# A minibinder against a GNAT family N-acetyltransferase

The target was a GNAT family N-acetyltransferase from Eubacteriales, possibly a single domain of it, and the starting design was a 79-residue minibinder. All structures and effects on binding here were computed predictions, and none was measured.

Target: MEIRQLNMQNEKEIMEIIKDAFAVDPWYDNWDDEEIFHLYILDVIGNVNSLALGLYEGNELVGVSLGRLKHWFNGTEYCIDDFCIRSSCQGKGAGSLFLKMLRVYGRRKNYKKITLRTKRTASAYEFYKKNGFREIEEDVFFSMECNI

Starting design: RIVYFDATINSDDEDDEFEVIYLMMELMTAQMEAEGESELTAIVTITANDPDGDETIRVWRLTIRRDDDGELTIRVRRL

Predicted complex (target, then binder):
Amino acid sequence: MEIRQLNMQNEKEIMEIIKDAFAVDPWYDNWDDEEIFHLYILDVIGNVNSLALGLYEGNELVGVSLGRLKHWFNGTEYCIDDFCIRSSCQGKGAGSLFLKMLRVYGRRKNYKKITLRTKRTASAYEFYKKNGFREIEEDVFFSMECNI
Amino acid sequence: RIVYFDATINSDDEDDEFEVIYLMMELMTAQMEAEGESELTAIVTITANDPDGDETIRVWRLTIRRDDDGELTIRVRRL
Repeated sequence: MEIRQLNMQNEKEIMEIIKDAFAVDPWYDNWDDEEIFHLYILDVIGNVNSLALGLYEGNELVGVSLGRLKHWFNGTEYCIDDFCIRSSCQGKGAGSLFLKMLRVYGRRKNYKKITLRTKRTASAYEFYKKNGFREIEEDVFFSMECNI
Repeated sequence: RIVYFDATINSDDEDDEFEVIYLMMELMTAQMEAEGESELTAIVTITANDPDGDETIRVWRLTIRRDDDGELTIRVRRL
């Protein structure tokens, strides 16, 4: 397996993996509107500070880490927006291996840390803890509805 | 160049094997920094002891390379 950088030339492959990984239980994400999905891909990988990384088995894209660099005063952080493995490759340790490769990648790029968000009730919560992520308890995430 | 690592684990859990792979990659990056190397390949032999007494041997090839533009390639392959 190999890590490679992704860009908009990989949009179709990225969309396929995201639909495959999140269209089922427990997420049931609906990406049937391809125009909205294209805009989403642009939002996550089309920015000057975007860092999109693919896990490859030969020439096949089997996983993605789609994120942003945050150049903070005390170091650069890699903030992951989406992390997923193709469903056919799940349960074979590919996700754990990819996170370990990303940790080395971040060290070699001199990133201070890698961050992400997940639900505490999701199966991914234990997966990230097992792979060296520590829960940040001192921070909260707020939202405010605009259309209600 | 190629370096050789041997490790033994008392588990059949793939996550324990991947933790060894991670530690070897950390050693590779430290060596590349210390010696100013742009590429390093490691052959890692892992002996896994099953609680039932079975022994499994797995060999991995790890490659870390930085090109002239600073682009980083990381490859992990089971042999």

The binder's first helix lay along a target helix, setting Phe18, Tyr22 and Met25 against the surface around target Leu97, Lys100, Met101 and Val104. Its acidic residues paired with target Lys100, Arg107, Arg108 and Lys130. The binder's fourth strand made backbone hydrogen bonds to target Met1 and Ile3, while its Leu72, Ile74 and Val76 packed against the target helix.

Each trial edited the best binder so far, the template, and was compared with it. Edits were carried forward only where stated.

## The first helix and its neighbours

Trial 1 changed Tyr22 to Glu and Ala30 to Ser, and the prediction looked like a wash. Tyr22 had packed on target Lys100, Arg103 and Val104 and hydrogen-bonded to Arg103, while Ala30 had no steady contact. An acid beside those basic residues might offset the lost ring, but the variant could not be placed reliably.

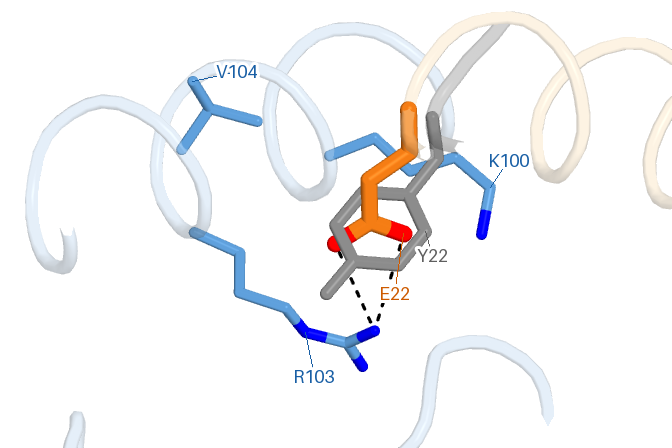
Tyr22 to Glu, with the old side chain in gray, the new one in orange and target Lys100, Arg103 and Val104 in blue. These views use one predicted model apiece and draw its polar contacts as dashes; the description keeps to bonds found in a majority of the models.

Under trial 2's edits, Glu19 to Asp, Glu26 to His and Thr29 to Ser, the predicted interface became neither stronger nor weaker. The glutamates had formed salt bridges with target Lys100 and Arg107 respectively, and Thr29 had rested on Arg108. The new pose was uncertain, but these side chains seemed replaceable.

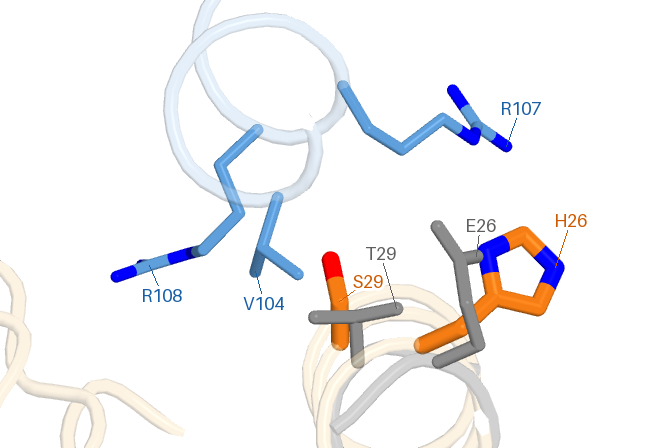
Thr29 to Ser and Glu26 to His, with target Val104, Arg107 and Arg108.

Trial 3 changed Phe18 to Met, Leu72 to Met and Arg77 to Tyr, which by the model's account likely diminished binding. Phe18 had covered target Gly93, Leu97 and Lys100, Leu72 had nestled against Tyr105, Arg108 and Lys109, and Arg77 had only grazed Met1. Flexible methionines may have fitted less snugly, though no dependable pose emerged.

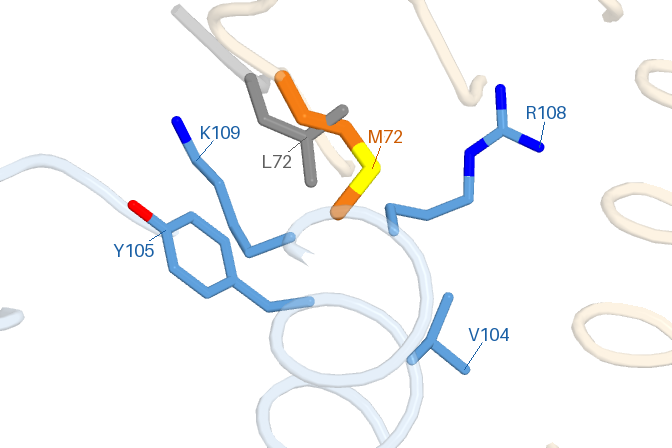
Leu72 to Met, with target Val104, Tyr105, Arg108 and Lys109.

Following Phe18 to Tyr, Met32 to Trp and Trp60 to Arg in trial 4, the complex was predicted to be less stable. Its geometry was unresolved. Tyrosine may have brought an unwelcome hydroxyl toward target Leu97, or tryptophan may have crowded Arg108, where Met32 had packed. Trp60 had no steady target contact but could have supported the binder's fold.

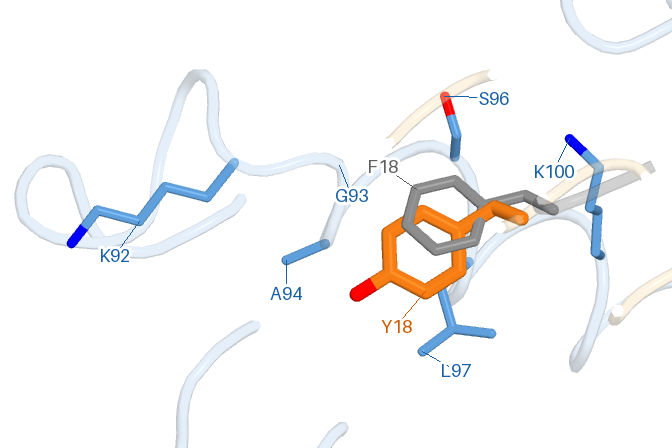
Phe18 to Tyr, with target Gly93, Ser96, Leu97 and Lys100.

With Phe18 to Glu, Met32 to Phe and Val76 to Leu applied in trial 5, predicted binding was reduced. Val76 had packed on target Leu97 and Met101, so both it and Phe18 were altered around the same leucine. A carboxylate would suit that greasy spot poorly, although the model settled on no pose.

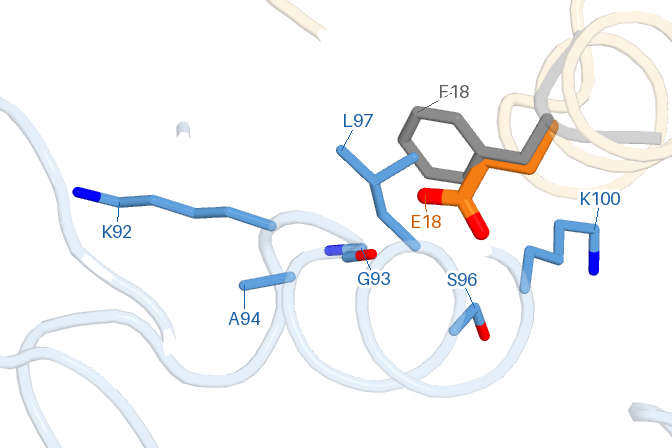
Phe18 to Glu, overlaid on the template's pose, with target Gly93, Leu97 and Lys100.

Trial 6 changed Tyr22 to Asp and Ala30 to Asp, and predicted affinity roughly matched the template's. Placement was again unclear. As in trial 1, attraction to target Lys100 and Arg103 may have made up for the ring's packing.

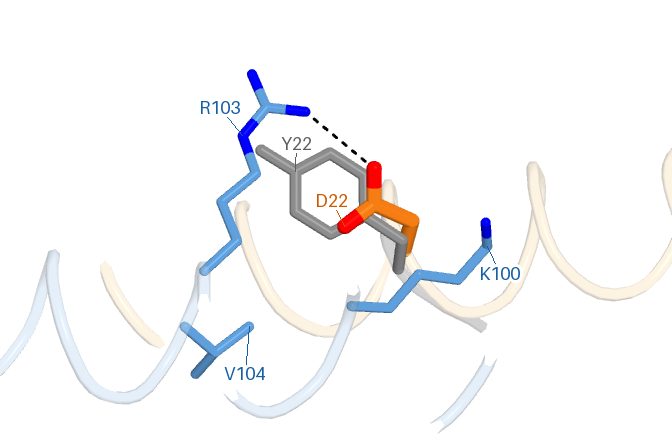
Tyr22 to Asp, with target Lys100, Arg103 and Val104.

## The edge strand and the helix face

Trial 7 changed Glu71 to Asp, Arg75 to Tyr and Arg77 to Lys, and looked like a step backward in the prediction. Glu71 and Arg77 had merely brushed the target, whereas Arg75 had formed a salt bridge with target Glu2. Losing that charge pair was the simplest explanation, with no firm pose to confirm it.

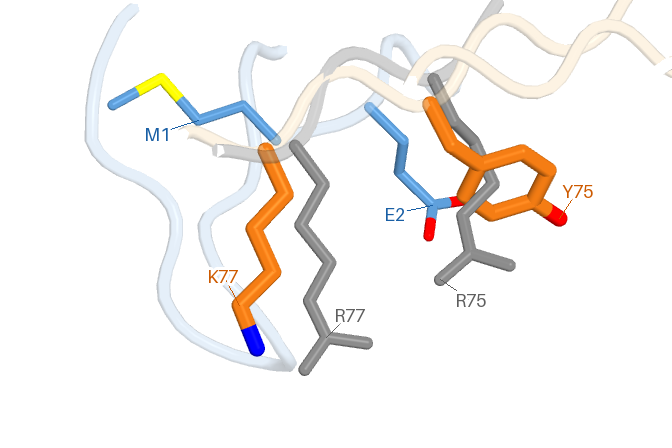
Arg75 to Tyr and Arg77 to Lys, with target Met1 and Glu2.

Under Tyr22 to Phe and Glu71 to Arg in trial 8, the modelled interface became weaker. Phenylalanine lacked the hydroxyl for bonding to target Arg103, and arginine put a positive charge near target Lys109. Either could have mattered, and the variant's position remained doubtful.

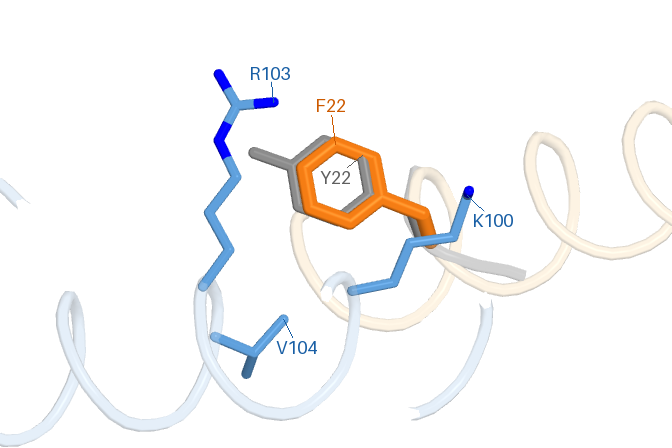
Tyr22 to Phe, with target Lys100, Arg103 and Val104.

Trial 9 changed Phe18 to Ile, Glu19 to Arg and Glu33 to Arg, and the model suggested diminished binding. The glutamates had paired with target Lys100 and Arg108, so reversing their charges probably turned attraction into repulsion. Without a trustworthy pose, isoleucine's part was unknown.

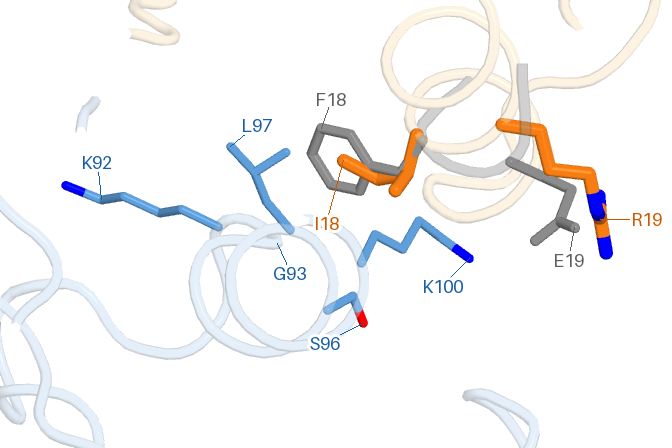
Phe18 to Ile and Glu19 to Arg, with target Gly93, Leu97 and Lys100.

Following Tyr22 to Trp, Glu33 to Arg and Val76 to Leu in trial 10, the computed complex was less stable. No clear arrangement emerged. Arg33 may again have repelled target Arg108, and the larger side chains may have crowded target Val104 and Met101.

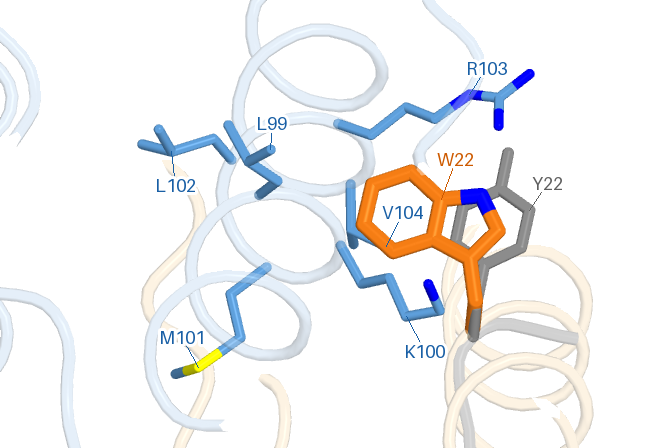
Tyr22 to Trp, overlaid on the template's pose, with target Lys100, Arg103 and Val104.

With Phe18 to Gln, Tyr22 to Val and Met25 to Gln applied in trial 11, binding was predicted to fall. Met25 had packed on target Lys100, Met101 and Val104. The edits made the helix's contact stripe smaller or more polar, which plausibly explained the loss, though the pose was unreliable.

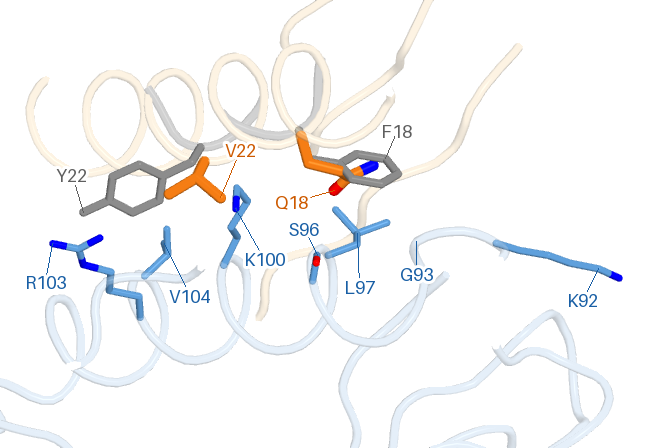
Phe18 to Gln and Tyr22 to Val, overlaid on the template's pose, with target Leu97, Lys100, Arg103 and Val104.

Trial 12 changed Glu33 to Pro and Ile74 to Gly, and predicted affinity decreased. Ile74 had paired its backbone with target Ile3 and packed against Met101, Val104 and Tyr105. Glycine would leave a cavity there, while proline would remove a salt bridge and strain the helix. The model found no convincing placement.

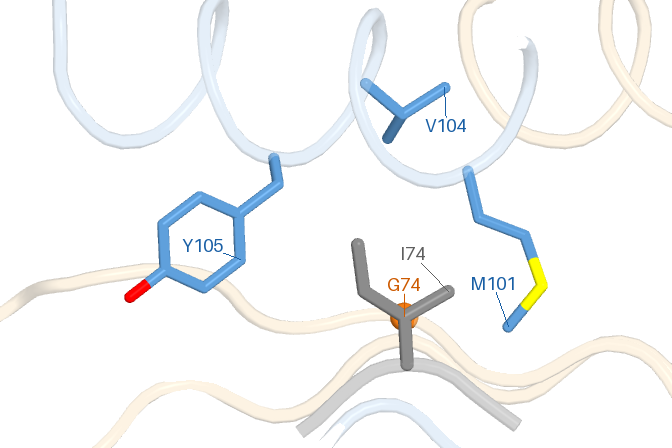
Ile74 to Gly, overlaid on the template's pose, with target Met101, Val104 and Tyr105.

Trial 13 changed Glu19 to Val and Tyr22 to Ala, and the computed result looked like a step backward. The pose was indeterminate, but the edits removed the salt bridge to target Lys100 and the ring beside it, with no compensating acid.

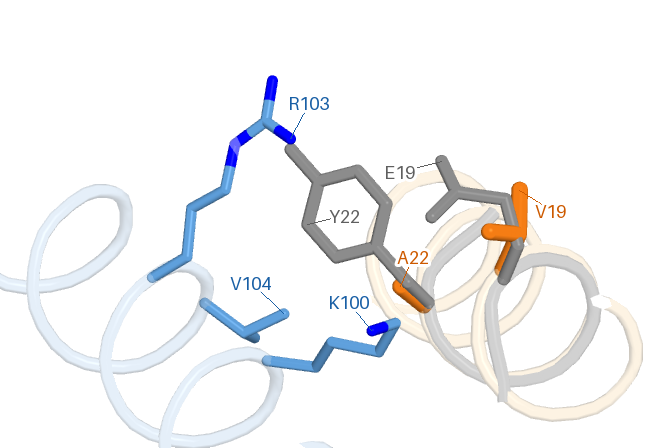
Tyr22 to Ala and Glu19 to Val, with target Lys100, Arg103 and Val104.

## The charged rim

Under Asp15 to Glu, Glu26 to Gln and Arg66 to Glu in trial 14, the predicted interface became far stronger, and this variant became the template. Arg66, on the third strand, had sat close to the like charge of target Arg108, and Glu66 formed a salt bridge with it instead. The longer Glu15 traded target Lys130 for a salt bridge to Lys100 and a hydrogen bond to Ser96.

Gln26 held target Arg107 by a hydrogen bond in place of a salt bridge, Glu33 gained a salt bridge to that arginine, and Met25 lost its packing on Lys100. Relieving the repulsion was an attractive explanation, but no edit was tested alone.

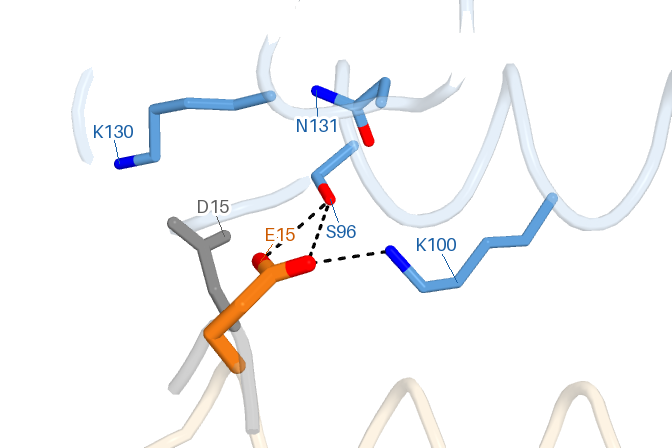
Asp15 to Glu, with target Ser96, Lys100, Lys130 and Asn131.

Trial 15 changed Phe18 to Leu and Glu19 to Tyr, which by the model's account had little effect on binding. Leu18 kept the packing on target Leu97 and Lys100 but lost Gly93. Tyr19 scarcely reached Lys100, and Glu15 gained packing on Lys130. Glu19's salt bridge may have been dispensable once Glu15 had also paired with Lys100.

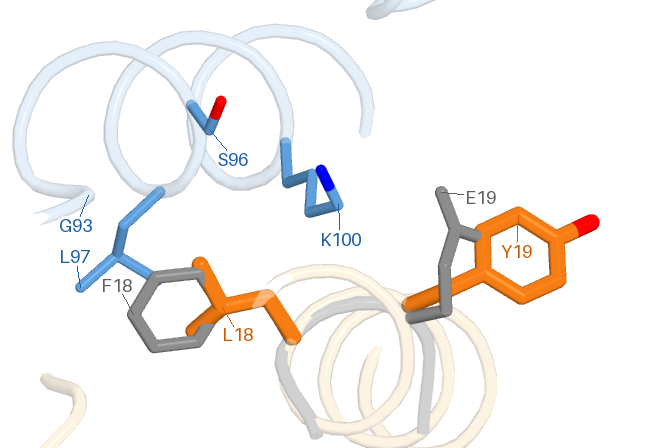
Phe18 to Leu and Glu19 to Tyr, with target Gly93, Ser96, Leu97 and Lys100.

Following Ala30 to Ser, Glu37 to Ile and Ala48 to Met in trial 16, the complex was predicted to be more stable, and all these edits were carried forward. Ser30 hydrogen-bonded to target Arg107, which alanine had only skimmed. Loop residue 37 stayed marginal to Arg108 and strand residue 48 still had no steady contact. The hydroxyl may have helped, although the same edit had accompanied no gain in trial 1, on an earlier template.

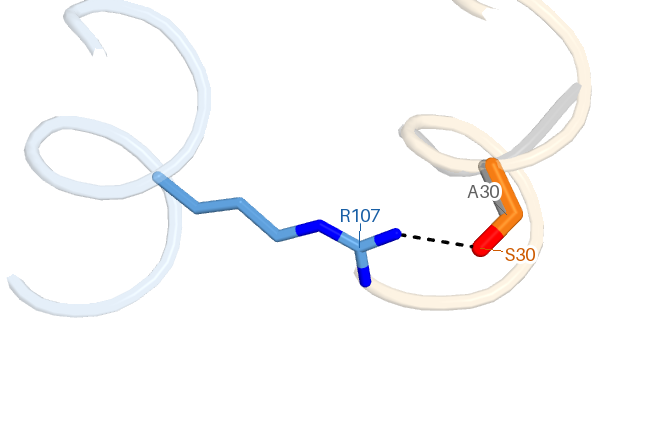
Ala30 to Ser, with target Arg107.

With Thr29 to Val and Ser38 to Asn applied in trial 17, predicted binding was enhanced, giving a new template. Val29 kept threonine's packing on target Arg107 and Arg108, and its nonpolar tip perhaps suited their aliphatic stems. In the loop, Asn38 reached Arg108 with a hydrogen bond where serine had made no lasting contact. Gln26 gained packing on Arg107 but lost a backbone hydrogen bond to it, and Met32 and Ile64 no longer rested on Arg108.

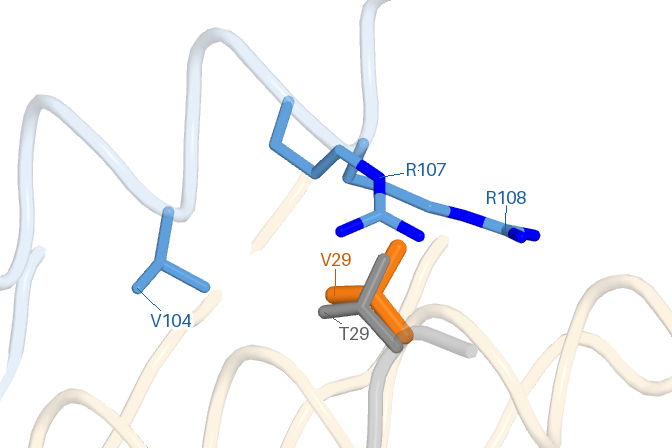
Thr29 to Val, with target Val104, Arg107 and Arg108.

## The hydrophobic face of the fourth strand

Trial 18 changed Met25 to Leu, Leu72 to Glu and Ile74 to Asn, and predicted affinity dropped sharply. Together these residues had covered target Met101, Val104 and Tyr105. The variant had no credible pose, but burying an acid and an amide against that nonpolar surface would probably be costly.

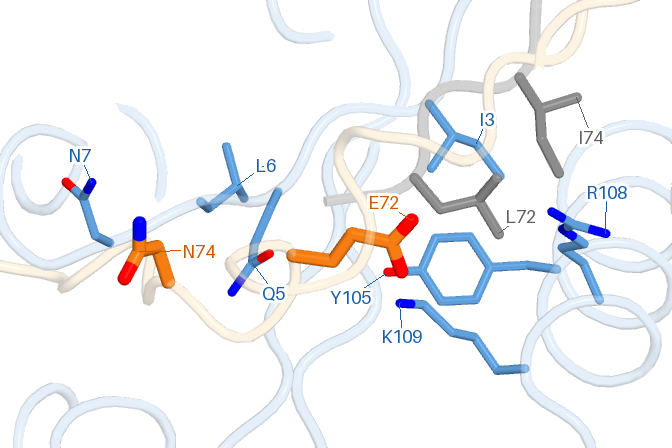
Ile74 to Asn and Leu72 to Glu, overlaid on the template's pose, with target Ile3, Tyr105, Arg108 and Lys109.

Trial 19 changed Glu33 to Phe and Ile74 to Leu, and the prediction looked like a wash. Leu74 preserved the backbone bond to target Ile3 and the packing on Met101, Val104 and Tyr105, suggesting that aliphatic bulk mattered more than exact shape. Phe33 exchanged the Arg107 salt bridge for packing on Arg108. Gln26 gained packing on Val104 and a backbone hydrogen bond to Arg107, and Ile37 gained one to Arg108, perhaps balancing the lost charge.

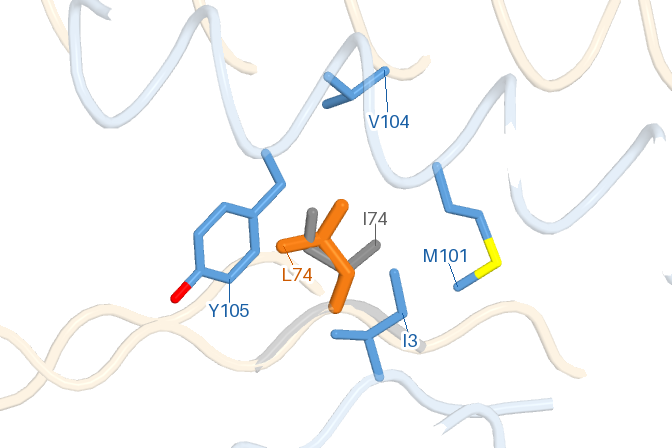
Ile74 to Leu, with target Ile3, Met101, Val104 and Tyr105.

## The whole interface

The best design was the template from trial 17, which combined the edits of trials 14, 16 and 17. Its interface was modelled with confidence, and its predicted binding was far better than the starting design's.

Final design: RIVYFDATINSDDEEDEFEVIYLMMQLMVSQMEAEGINELTAIVTITMNDPDGDETIRVWRLTIREDDDGELTIRVRRL

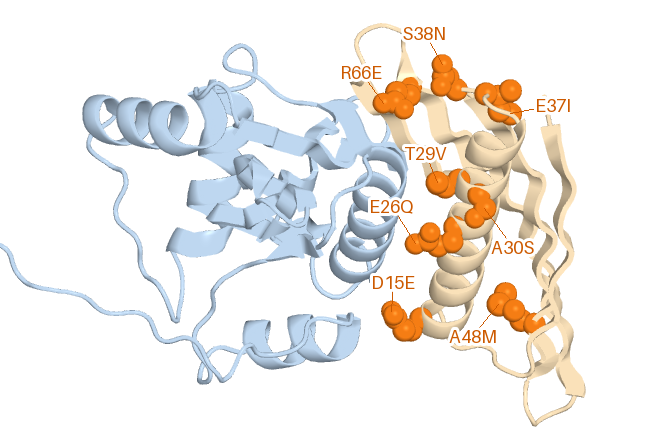
The final complex, with the target pale blue, the binder pale orange and the side chains that differ from the start as orange spheres.

The predictions favored a nonpolar centre over target Leu97, Met101, Val104 and Tyr105, supplied by binder Phe18, Met25, Leu72, Ile74 and Val76, with leucine tolerated at 18 and 74. They kept the strand paired with target Met1 and Ile3, and Arg75 opposite target Glu2. Binder position 22 accepted tyrosine or an acid.

Around the basic rim they favored acids at binder positions 15 and 66, facing target Lys100, Arg108 and Lys109. Hydrogen-bonding side chains at 26, 30 and 38, with valine at 29, engaged target Arg107 and Arg108. Since edits always came in groups, these preferences remained inferences. The features to avoid were positive charge facing the rim, polar residues or cavities in the centre, and proline in the contact helix.